User: The target is a hemerythrin-like domain-containing protein from Acidobacteriota.

Target sequence: MELTWNSRYNTGIQIIDEQHQELFATVDKLRGSVQAGGDRDAIEGLLATLVHHSERHFATEESFMARYGYPDLPQHMAEHASMLTSLHELLGKFRESHHALALMVPTFMEGWLKHHISDGDFGFVTFLKSRDLA

Starting minibinder: MTLREFEREIRQDYRDLPDFIRNFRRFWAKRVGDSPEARARIEAYIATLRREFPPYIERKIRRFLEDNPGLGPRGRRRLRRLARLSR

Co-folded model of the target and the binder:
Amino acid sequence: MELTWNSRYNTGIQIIDEQHQELFATVDKLRGSVQAGGDRDAIEGLLATLVHHSERHFATEESFMARYGYPDLPQHMAEHASMLTSLHELLGKFRESHHALALMVPTFMEGWLKHHISDGDFGFVTFLKSRDLA
Amino acid sequence: MTLREFEREIRQDYRDLPDFIRNFRRFWAKRVGDSPEARARIEAYIATLRREFPPYIERKIRRFLEDNPGLGPRGRRRLRRLARLSR
Repeated sequence: MELTWNSRYNTGIQIIDEQHQELFATVDKLRGSVQAGGDRDAIEGLLATLVHHSERHFATEESFMARYGYPDLPQHMAEHASMLTSLHELLGKFRESHHALALMVPTFMEGWLKHHISDGDFGFVTFLKSRDLA
Repeated sequence: MTLREFEREIRQDYRDLPDFIRNFRRFWAKRVGDSPEARARIEAYIATLRREFPPYIERKIRRFLEDNPGLGPRGRRRLRRLARLSR
């Protein structure tokens, strides 16, 4: 199985990097289950796990950014809230009857994670380096 | 699950794809802008999704047939027609 995560997404903050890897692993499991013609309950469980892990991860990022006084924290929080709203809507639609959304979520989430890390999280890493904290 | 219920589910899958693609484009255009590079990345993800959709439908139909070995020729013909709607 080909991994979606790779080391260029490492921030250097161990817990953040571990949580990123966990999110990519959940995306990979979801993709694999869907490609196997997957059990609806298993797919729903993976979608719910993705939402839960995202909530926990975003809270962790926000806590670090608040701790170090990151000036762009409000914008980062707004992007997190927007993504959580989208994930909750997708999970809700899947539960109603829109089961093909499970095929679509891995591509959507992978793209968002890569963009968010490159554009958002690395901004925080750059800030820490400018303060000699990373 | 009956054949009629399964067919309804597959037709919903076909209806959902264009709606998701439209929402996917809108979501990303707001975040990455509309430069040629940004647009190319968005369309590459959509192309992957479009390429994966017919096999996804075929796998669901195959699984239904495996779970329903007694399905007669008329039922099997209806499922073959559903699979071709992915063109």

Reply: All structures and effects of sequence changes described here are computed predictions, not measurements.

User: What does F53Y do to the binder?

Reply: F53, on binder helix 2, rests against target L103. With tyrosine, the modelled interaction gets weaker, so the starting design remains the current lead. Y53 reaches target A100 and M104 as well as L103, but burying a hydroxyl among these nonpolar groups probably costs more than the added contact repays.

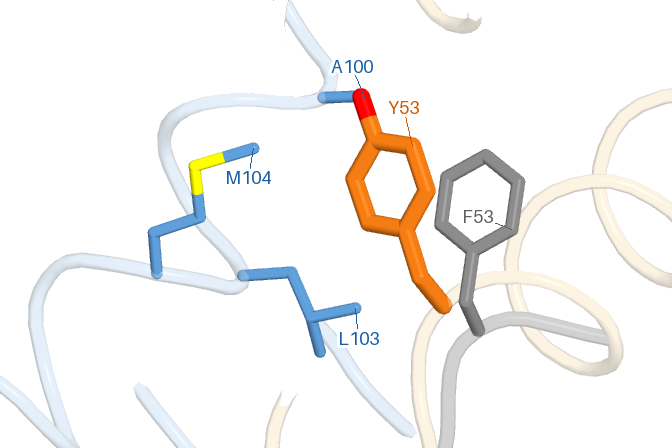
F53Y near target A100, L103 and M104, with the old side chain gray, the new one orange and target residues blue. Throughout, dashed lines are the polar contacts of just the one model drawn; some don't hold up in repeat predictions, and the text doesn't count them.

User: What about E9Q/L17A/E52Q/R63Y?

Reply: Binder E9 forms a salt bridge with target R40 and a hydrogen bond to H99. L17 has no consistent partner, E52 grazes target Q35 and L103, and R63 hydrogen-bonds to the target's G37 backbone. This mutant ranks far worse and is dropped. It cannot be placed reliably on the target. Losing E9's charge may contribute, but no substitution is isolated.

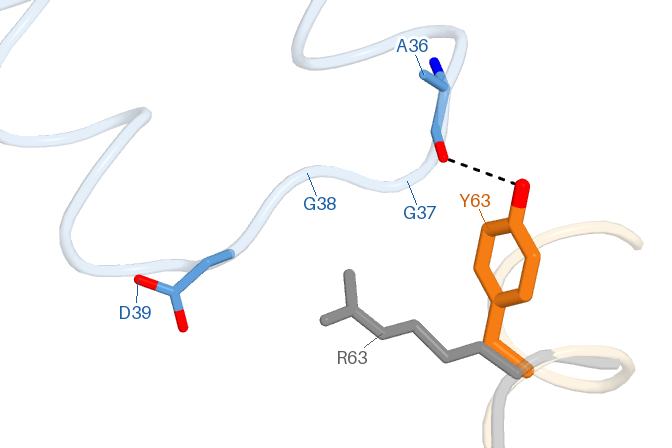
R63Y beside target A36, G37, G38 and D39.

User: How does F20I fare?

Reply: F20, on binder helix 1, lies against target L101 and M104. The mutant ranks better and becomes the current lead. I20 keeps both contacts and adds target A100, suggesting that a compact, branched side chain fits this hydrophobic patch more comfortably than a ring.

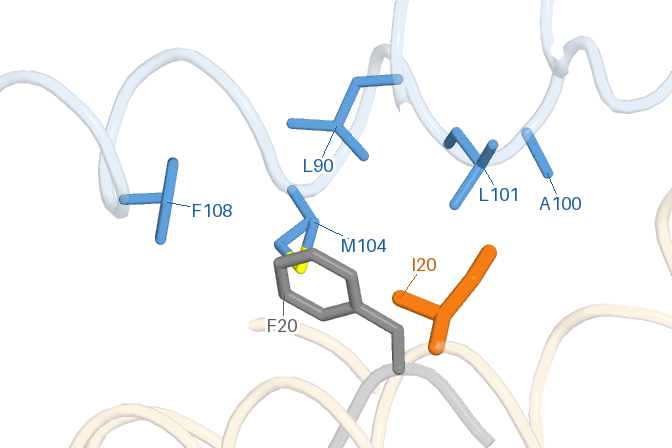
F20I among target L90, A100, L101, M104 and F108.

User: And M1V?

Reply: M1, at the binder's N-terminus, only brushes target R40. The ranking is about the same, so methionine stays. V1 makes no lasting contact, and binder R63 loses its hydrogen bond to target G37. Neither interaction seems to contribute much.

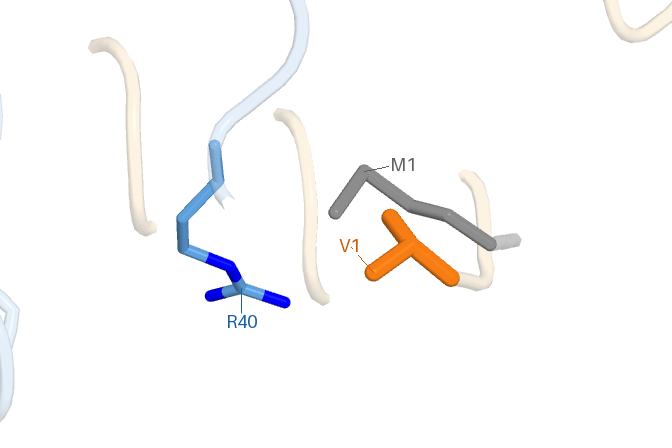
M1V with target R40.

User: What happens with F53Y now that I20 is present?

Reply: Binder F53 still leans on target L103. The predicted loss is large, and phenylalanine is retained. Y53 touches target A100 and L103, where the hydroxyl again seems poorly suited. The contacts do not clearly explain the steeper penalty.

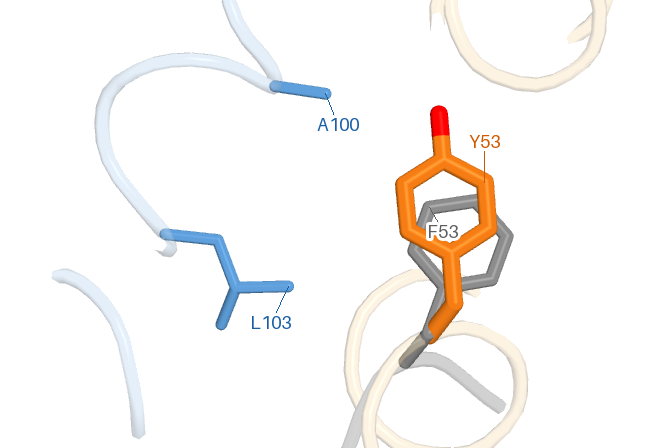
F53Y next to target A100 and L103.

User: What comes of D16E/W28Y/E52R/Y56S?

Reply: Binder D16 hydrogen-bonds to target H98, W28 covers target G111 and W112, E52 skims target Q35 and L103, and Y56 sits against target V34, A100 and L103. The mutant is far inferior by the score and is discarded. No dependable bound arrangement emerges. Shrinking two aromatic side chains plausibly removes important packing, although the other substitutions could also matter.

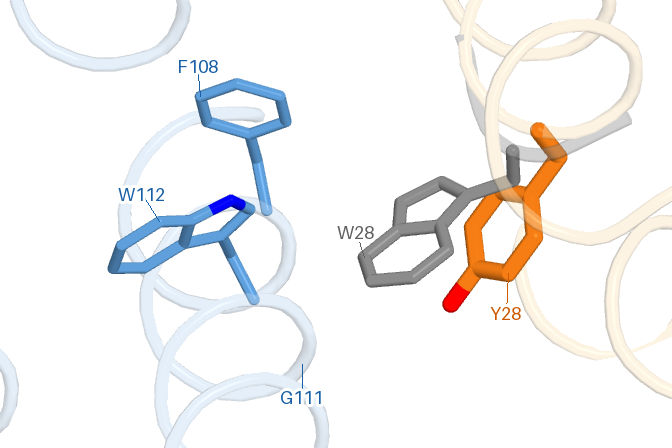
W28Y, overlaid on the earlier design's pose, with target F108, G111 and W112.

User: What does F27Y do?

Reply: F27, on binder helix 1, meets the rings of target F108 and W112. The modelled interaction gets stronger, and Y27 joins I20 in the current lead. Tyrosine preserves that packing and hydrogen-bonds to W112, so this hydroxyl has a partner, which probably explains the benefit. Nearby, binder W28 gains contact with target F108, while binder R31 loses its hydrogen bond to target S82.

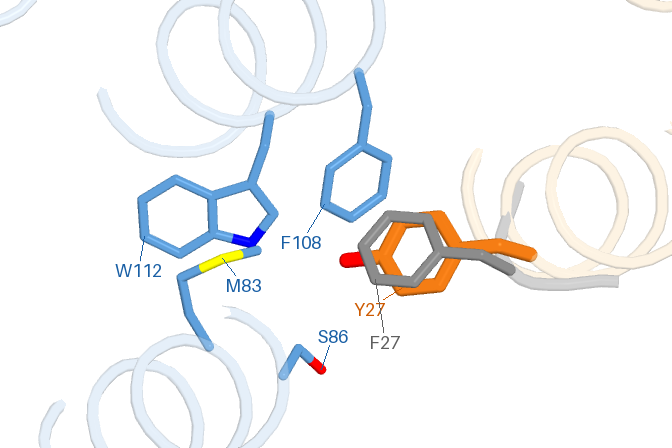
F27Y with target M83, S86, F108 and W112.

User: How about I20L/Y45F/E52K/R59Q?

Reply: Binder I20 contacts target A100, L101 and M104, Y45 meets target T107, and E52 now rests on target L103. R59 lies along target Q35 to G37, hydrogen-bonding to the Q35 backbone. The combination ranks worse and is not kept. L20 loses M104, F45 still meets T107, Q59 retains only A36, and binder F24 loses target F108. K52 also sits near the binder's own R31. Poorer packing and repulsion between positive charges are both possible causes.

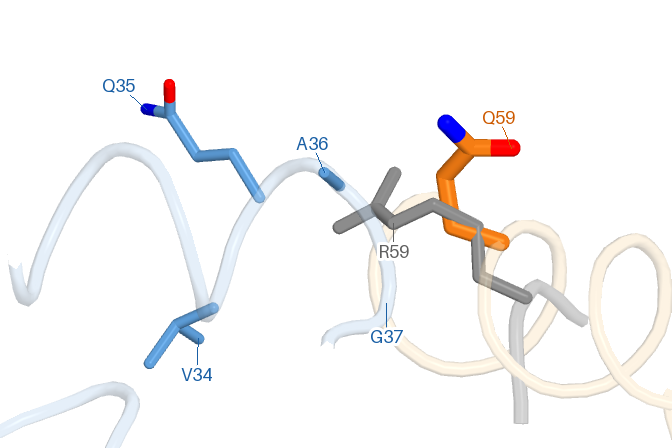
R59Q alongside target V34, Q35, A36 and G37.

User: And L49I?

Reply: L49, on binder helix 2, touches target L103 and M104. The modelled interaction is essentially unchanged, so leucine stays. I49 contacts only M104, while binder E9 picks up a hydrogen bond to target H99. The site appears to tolerate either aliphatic shape.

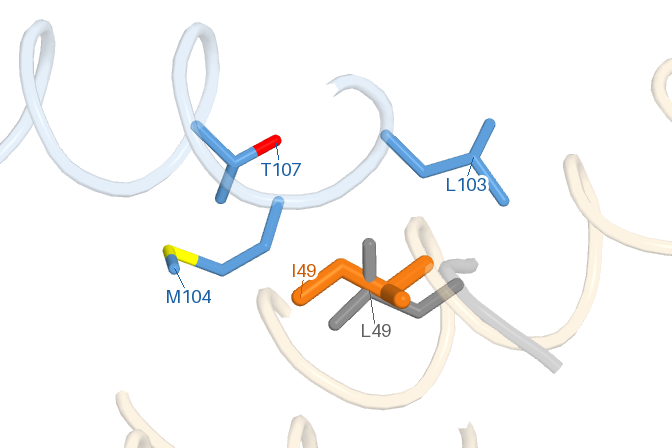
L49I near target L103, M104 and T107.

User: What is the effect of Y45D?

Reply: Y45, also on binder helix 2, rests on target T107. The substitution brings a predicted gain and enters the current lead. D45 touches the same threonine without a new hydrogen bond or salt bridge to the target. The ring seems dispensable, but the contacts leave the gain unexplained.

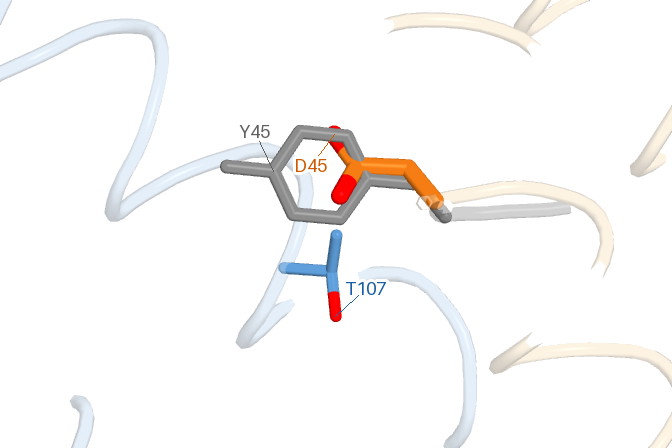
Y45D beside target T107.

User: How does F53W compare?

Reply: Binder F53 has target L103 as its partner. Tryptophan is inferior by the score and is not adopted. W53 contacts both target A100 and L103. Together with the tyrosine results, this suggests that the site disfavors rings larger or more polar than phenylalanine's.

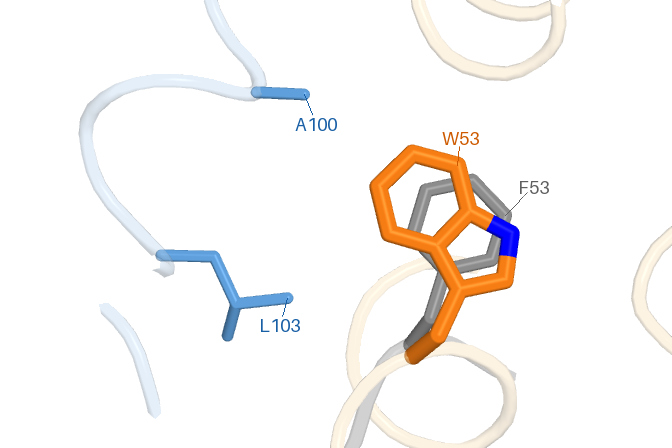
F53W with target A100 and L103.

User: What about Y27M?

Reply: Binder Y27 lies against target F108 and W112, hydrogen-bonding to the latter. The modelled interaction gets weaker, so tyrosine remains. M27 reaches target S86, L90, M104 and F108 but leaves W112. Binder R31 now touches that tryptophan and loses its salt bridge with target E79. A flexible chain apparently cannot replace the ring and its hydrogen bond.

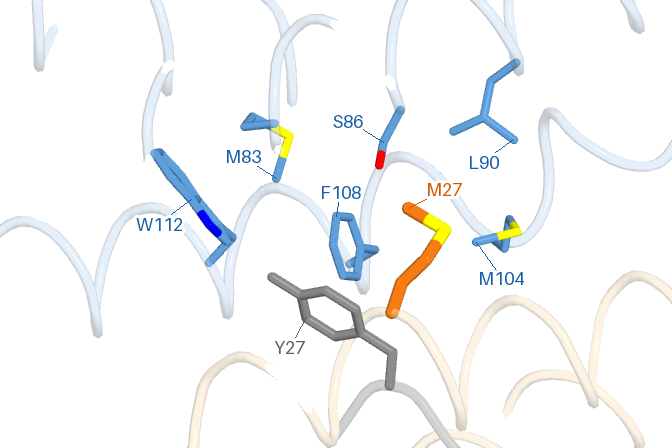
Y27M among target S86, L90, M104, F108 and W112.

User: What happens with I20Y/Y27K/R31Q/R59K?

Reply: Binder I20 sits on target A100, L101 and M104, and Y27 on target F108 and W112. R31 pairs with target E79 and hydrogen-bonds to H115, while R59 engages target Q35 and A36. A large predicted loss follows, leaving the current lead in place.

Y20 adds a hydrogen bond to the target's H98 backbone, K27 forms a salt bridge with target E89, Q31 hydrogen-bonds to target S82 and W112, and K59 keeps arginine's contacts. Binder F24 loses target T107. The new polar bonds probably fail to repay the lost aromatic packing and E79 pairing, though individual effects are unresolved.

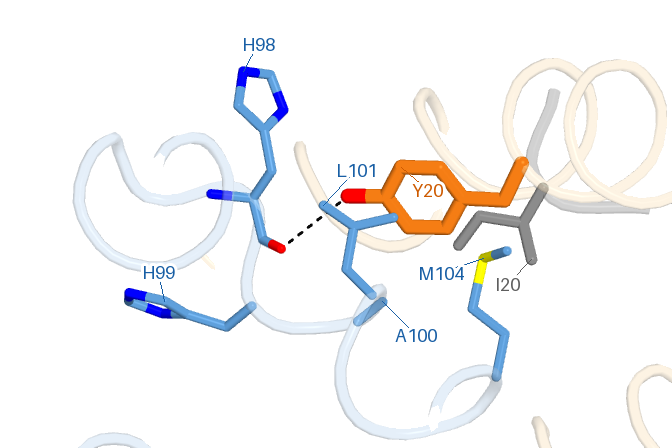
I20Y with target H98, H99, A100, L101 and M104.

User: And E9G/Q12R/F53H/R63Y?

Reply: Binder E9 bonds with target R40 and H99, Q12 grazes target S97 and H98, F53 meets target L103, and R63 lies against target G38 and D39. This mutant ranks far worse and is set aside. Its position on the target is uncertain. Glycine removes a charge and can destabilize a helix, while histidine makes a hydrophobic contact more polar; either might contribute.

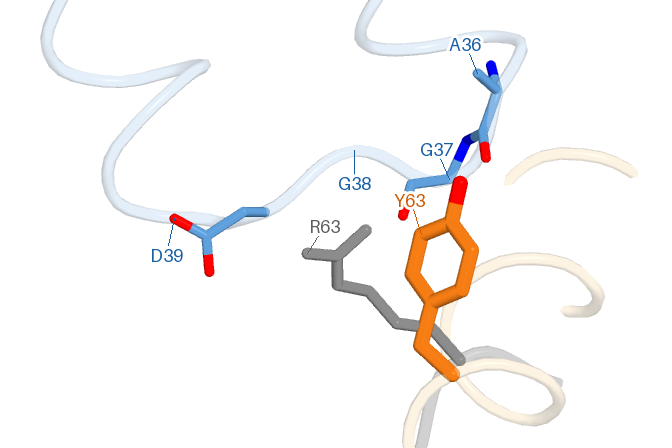
R63Y, superimposed on the earlier design's pose, near target A36 to D39.

User: How does E9S/Y27D/D45Y/R63T do?

Reply: Binder E9 engages target R40 and H99, Y27 target F108 and W112, D45 target T107, and R63 target G38 and D39. The modelled interaction gets much weaker, and none of these substitutions is kept. S9 merely brushes H99, D27 has no stable partner, Y45 still meets T107, and T63 skims target G37. Binder W28 loses target F108 and W112, and binder R31 trades its E79 salt bridge for target S82, S86 and F108. Disruption of the aromatic cluster and salt bridges is a plausible cause.

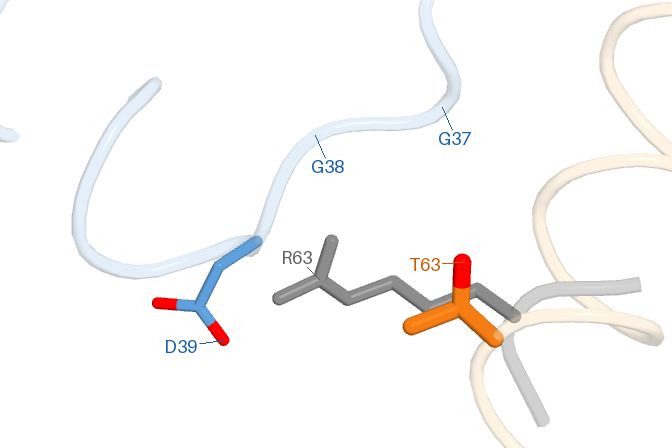
R63T beside target G37, G38 and D39.

User: What does D13Q do?

Reply: D13, on binder helix 1, touches target A100 and hydrogen-bonds to its backbone. The mutant is far inferior by the score, so aspartate stays. Q13 hydrogen-bonds to the backbone of target S97, H99 and A100, and binder L49 gains contact with target L103. These additions do not explain the loss; aspartate's charge or shorter reach may suit this spot.

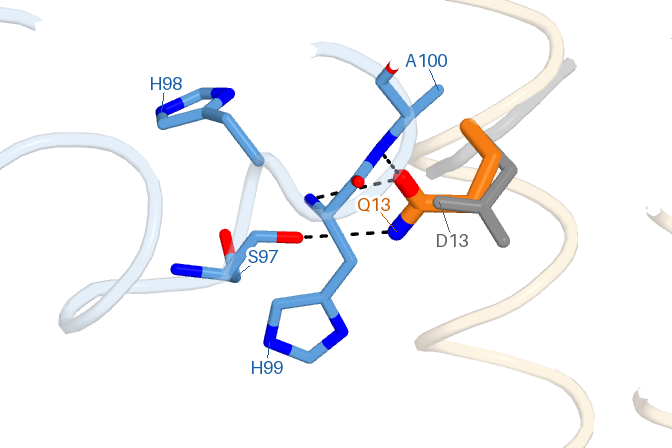
D13Q near target S97, H98, H99 and A100.

User: What about Y14L/V32I/R41K/R59A?

Reply: Binder Y14 and R41 have no regular target partners, V32 grazes target H115, and R59 touches target Q35 and A36, hydrogen-bonding to the Q35 backbone. The mutant is superior by the score and becomes the current lead. L14 and K41 remain without steady contacts, I32 still grazes H115, and A59 only skims Q35 to G37. The hydrogen bond seems expendable, but the contacts do not explain the gain, and no single substitution can take credit.

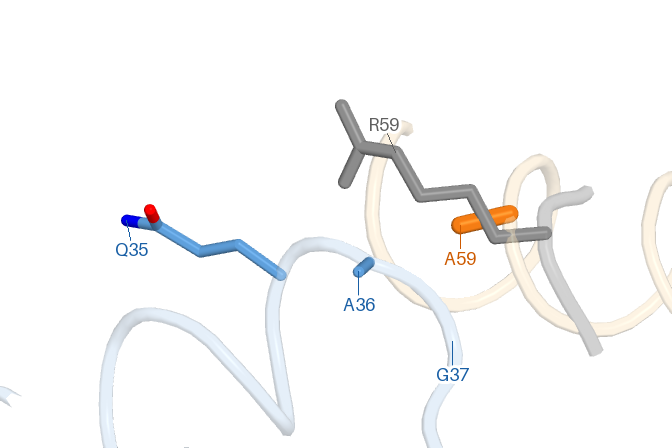
R59A alongside target Q35, A36 and G37.

User: Which design ranks best overall, and what does this target want?

Reply: The design carrying Y14L/F20I/F27Y/V32I/R41K/Y45D/R59A ranks far better than the start, with a confidently predicted interface.

Its sequence: MTLREFEREIRQDLRDLPDIIRNFRRYWAKRIGDSPEARAKIEADIATLRREFPPYIEAKIRRFLEDNPGLGPRGRRRLRRLARLSR

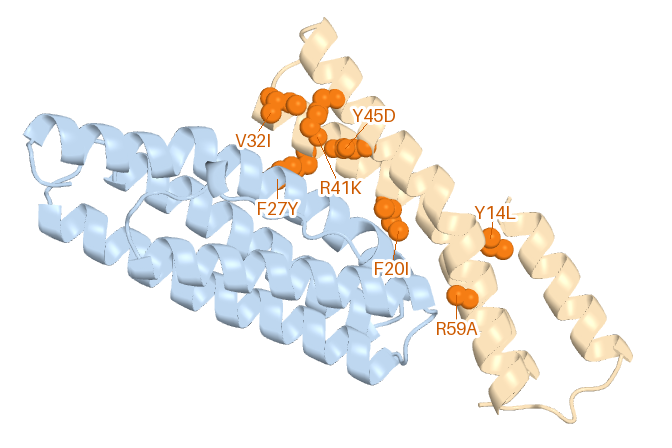
The final complex, with the target pale blue, the binder pale orange and side chains that differ from the start as orange spheres.

The predictions favor a hydrophobic core with specific polar contacts beside it. On binder helix 1, they prefer compact I20 against target A100, L101 and M104, and Y27, whose ring and hydroxyl engage target W112. Binder F24 and W28 join it around target F108. Toward the N-terminus, they favor short, acidic D13 at the target's A100 backbone. Binder E9 pairs with target R40 and D16 with target H98, though neither is changed alone.

On binder helix 2, the predictions favor phenylalanine at 53 against target L103, accept leucine or isoleucine at 49, and prefer aspartate to tyrosine at 45. Binder Y56 covers target V34, A100 and L103, and R63 meets the target's G37 and G38 loop, with their individual importance unresolved.

The predictions argue against larger or more polar rings at binder position 53, removing the ring at 27, and glutamine at 13, even when the replacement touches more of the target.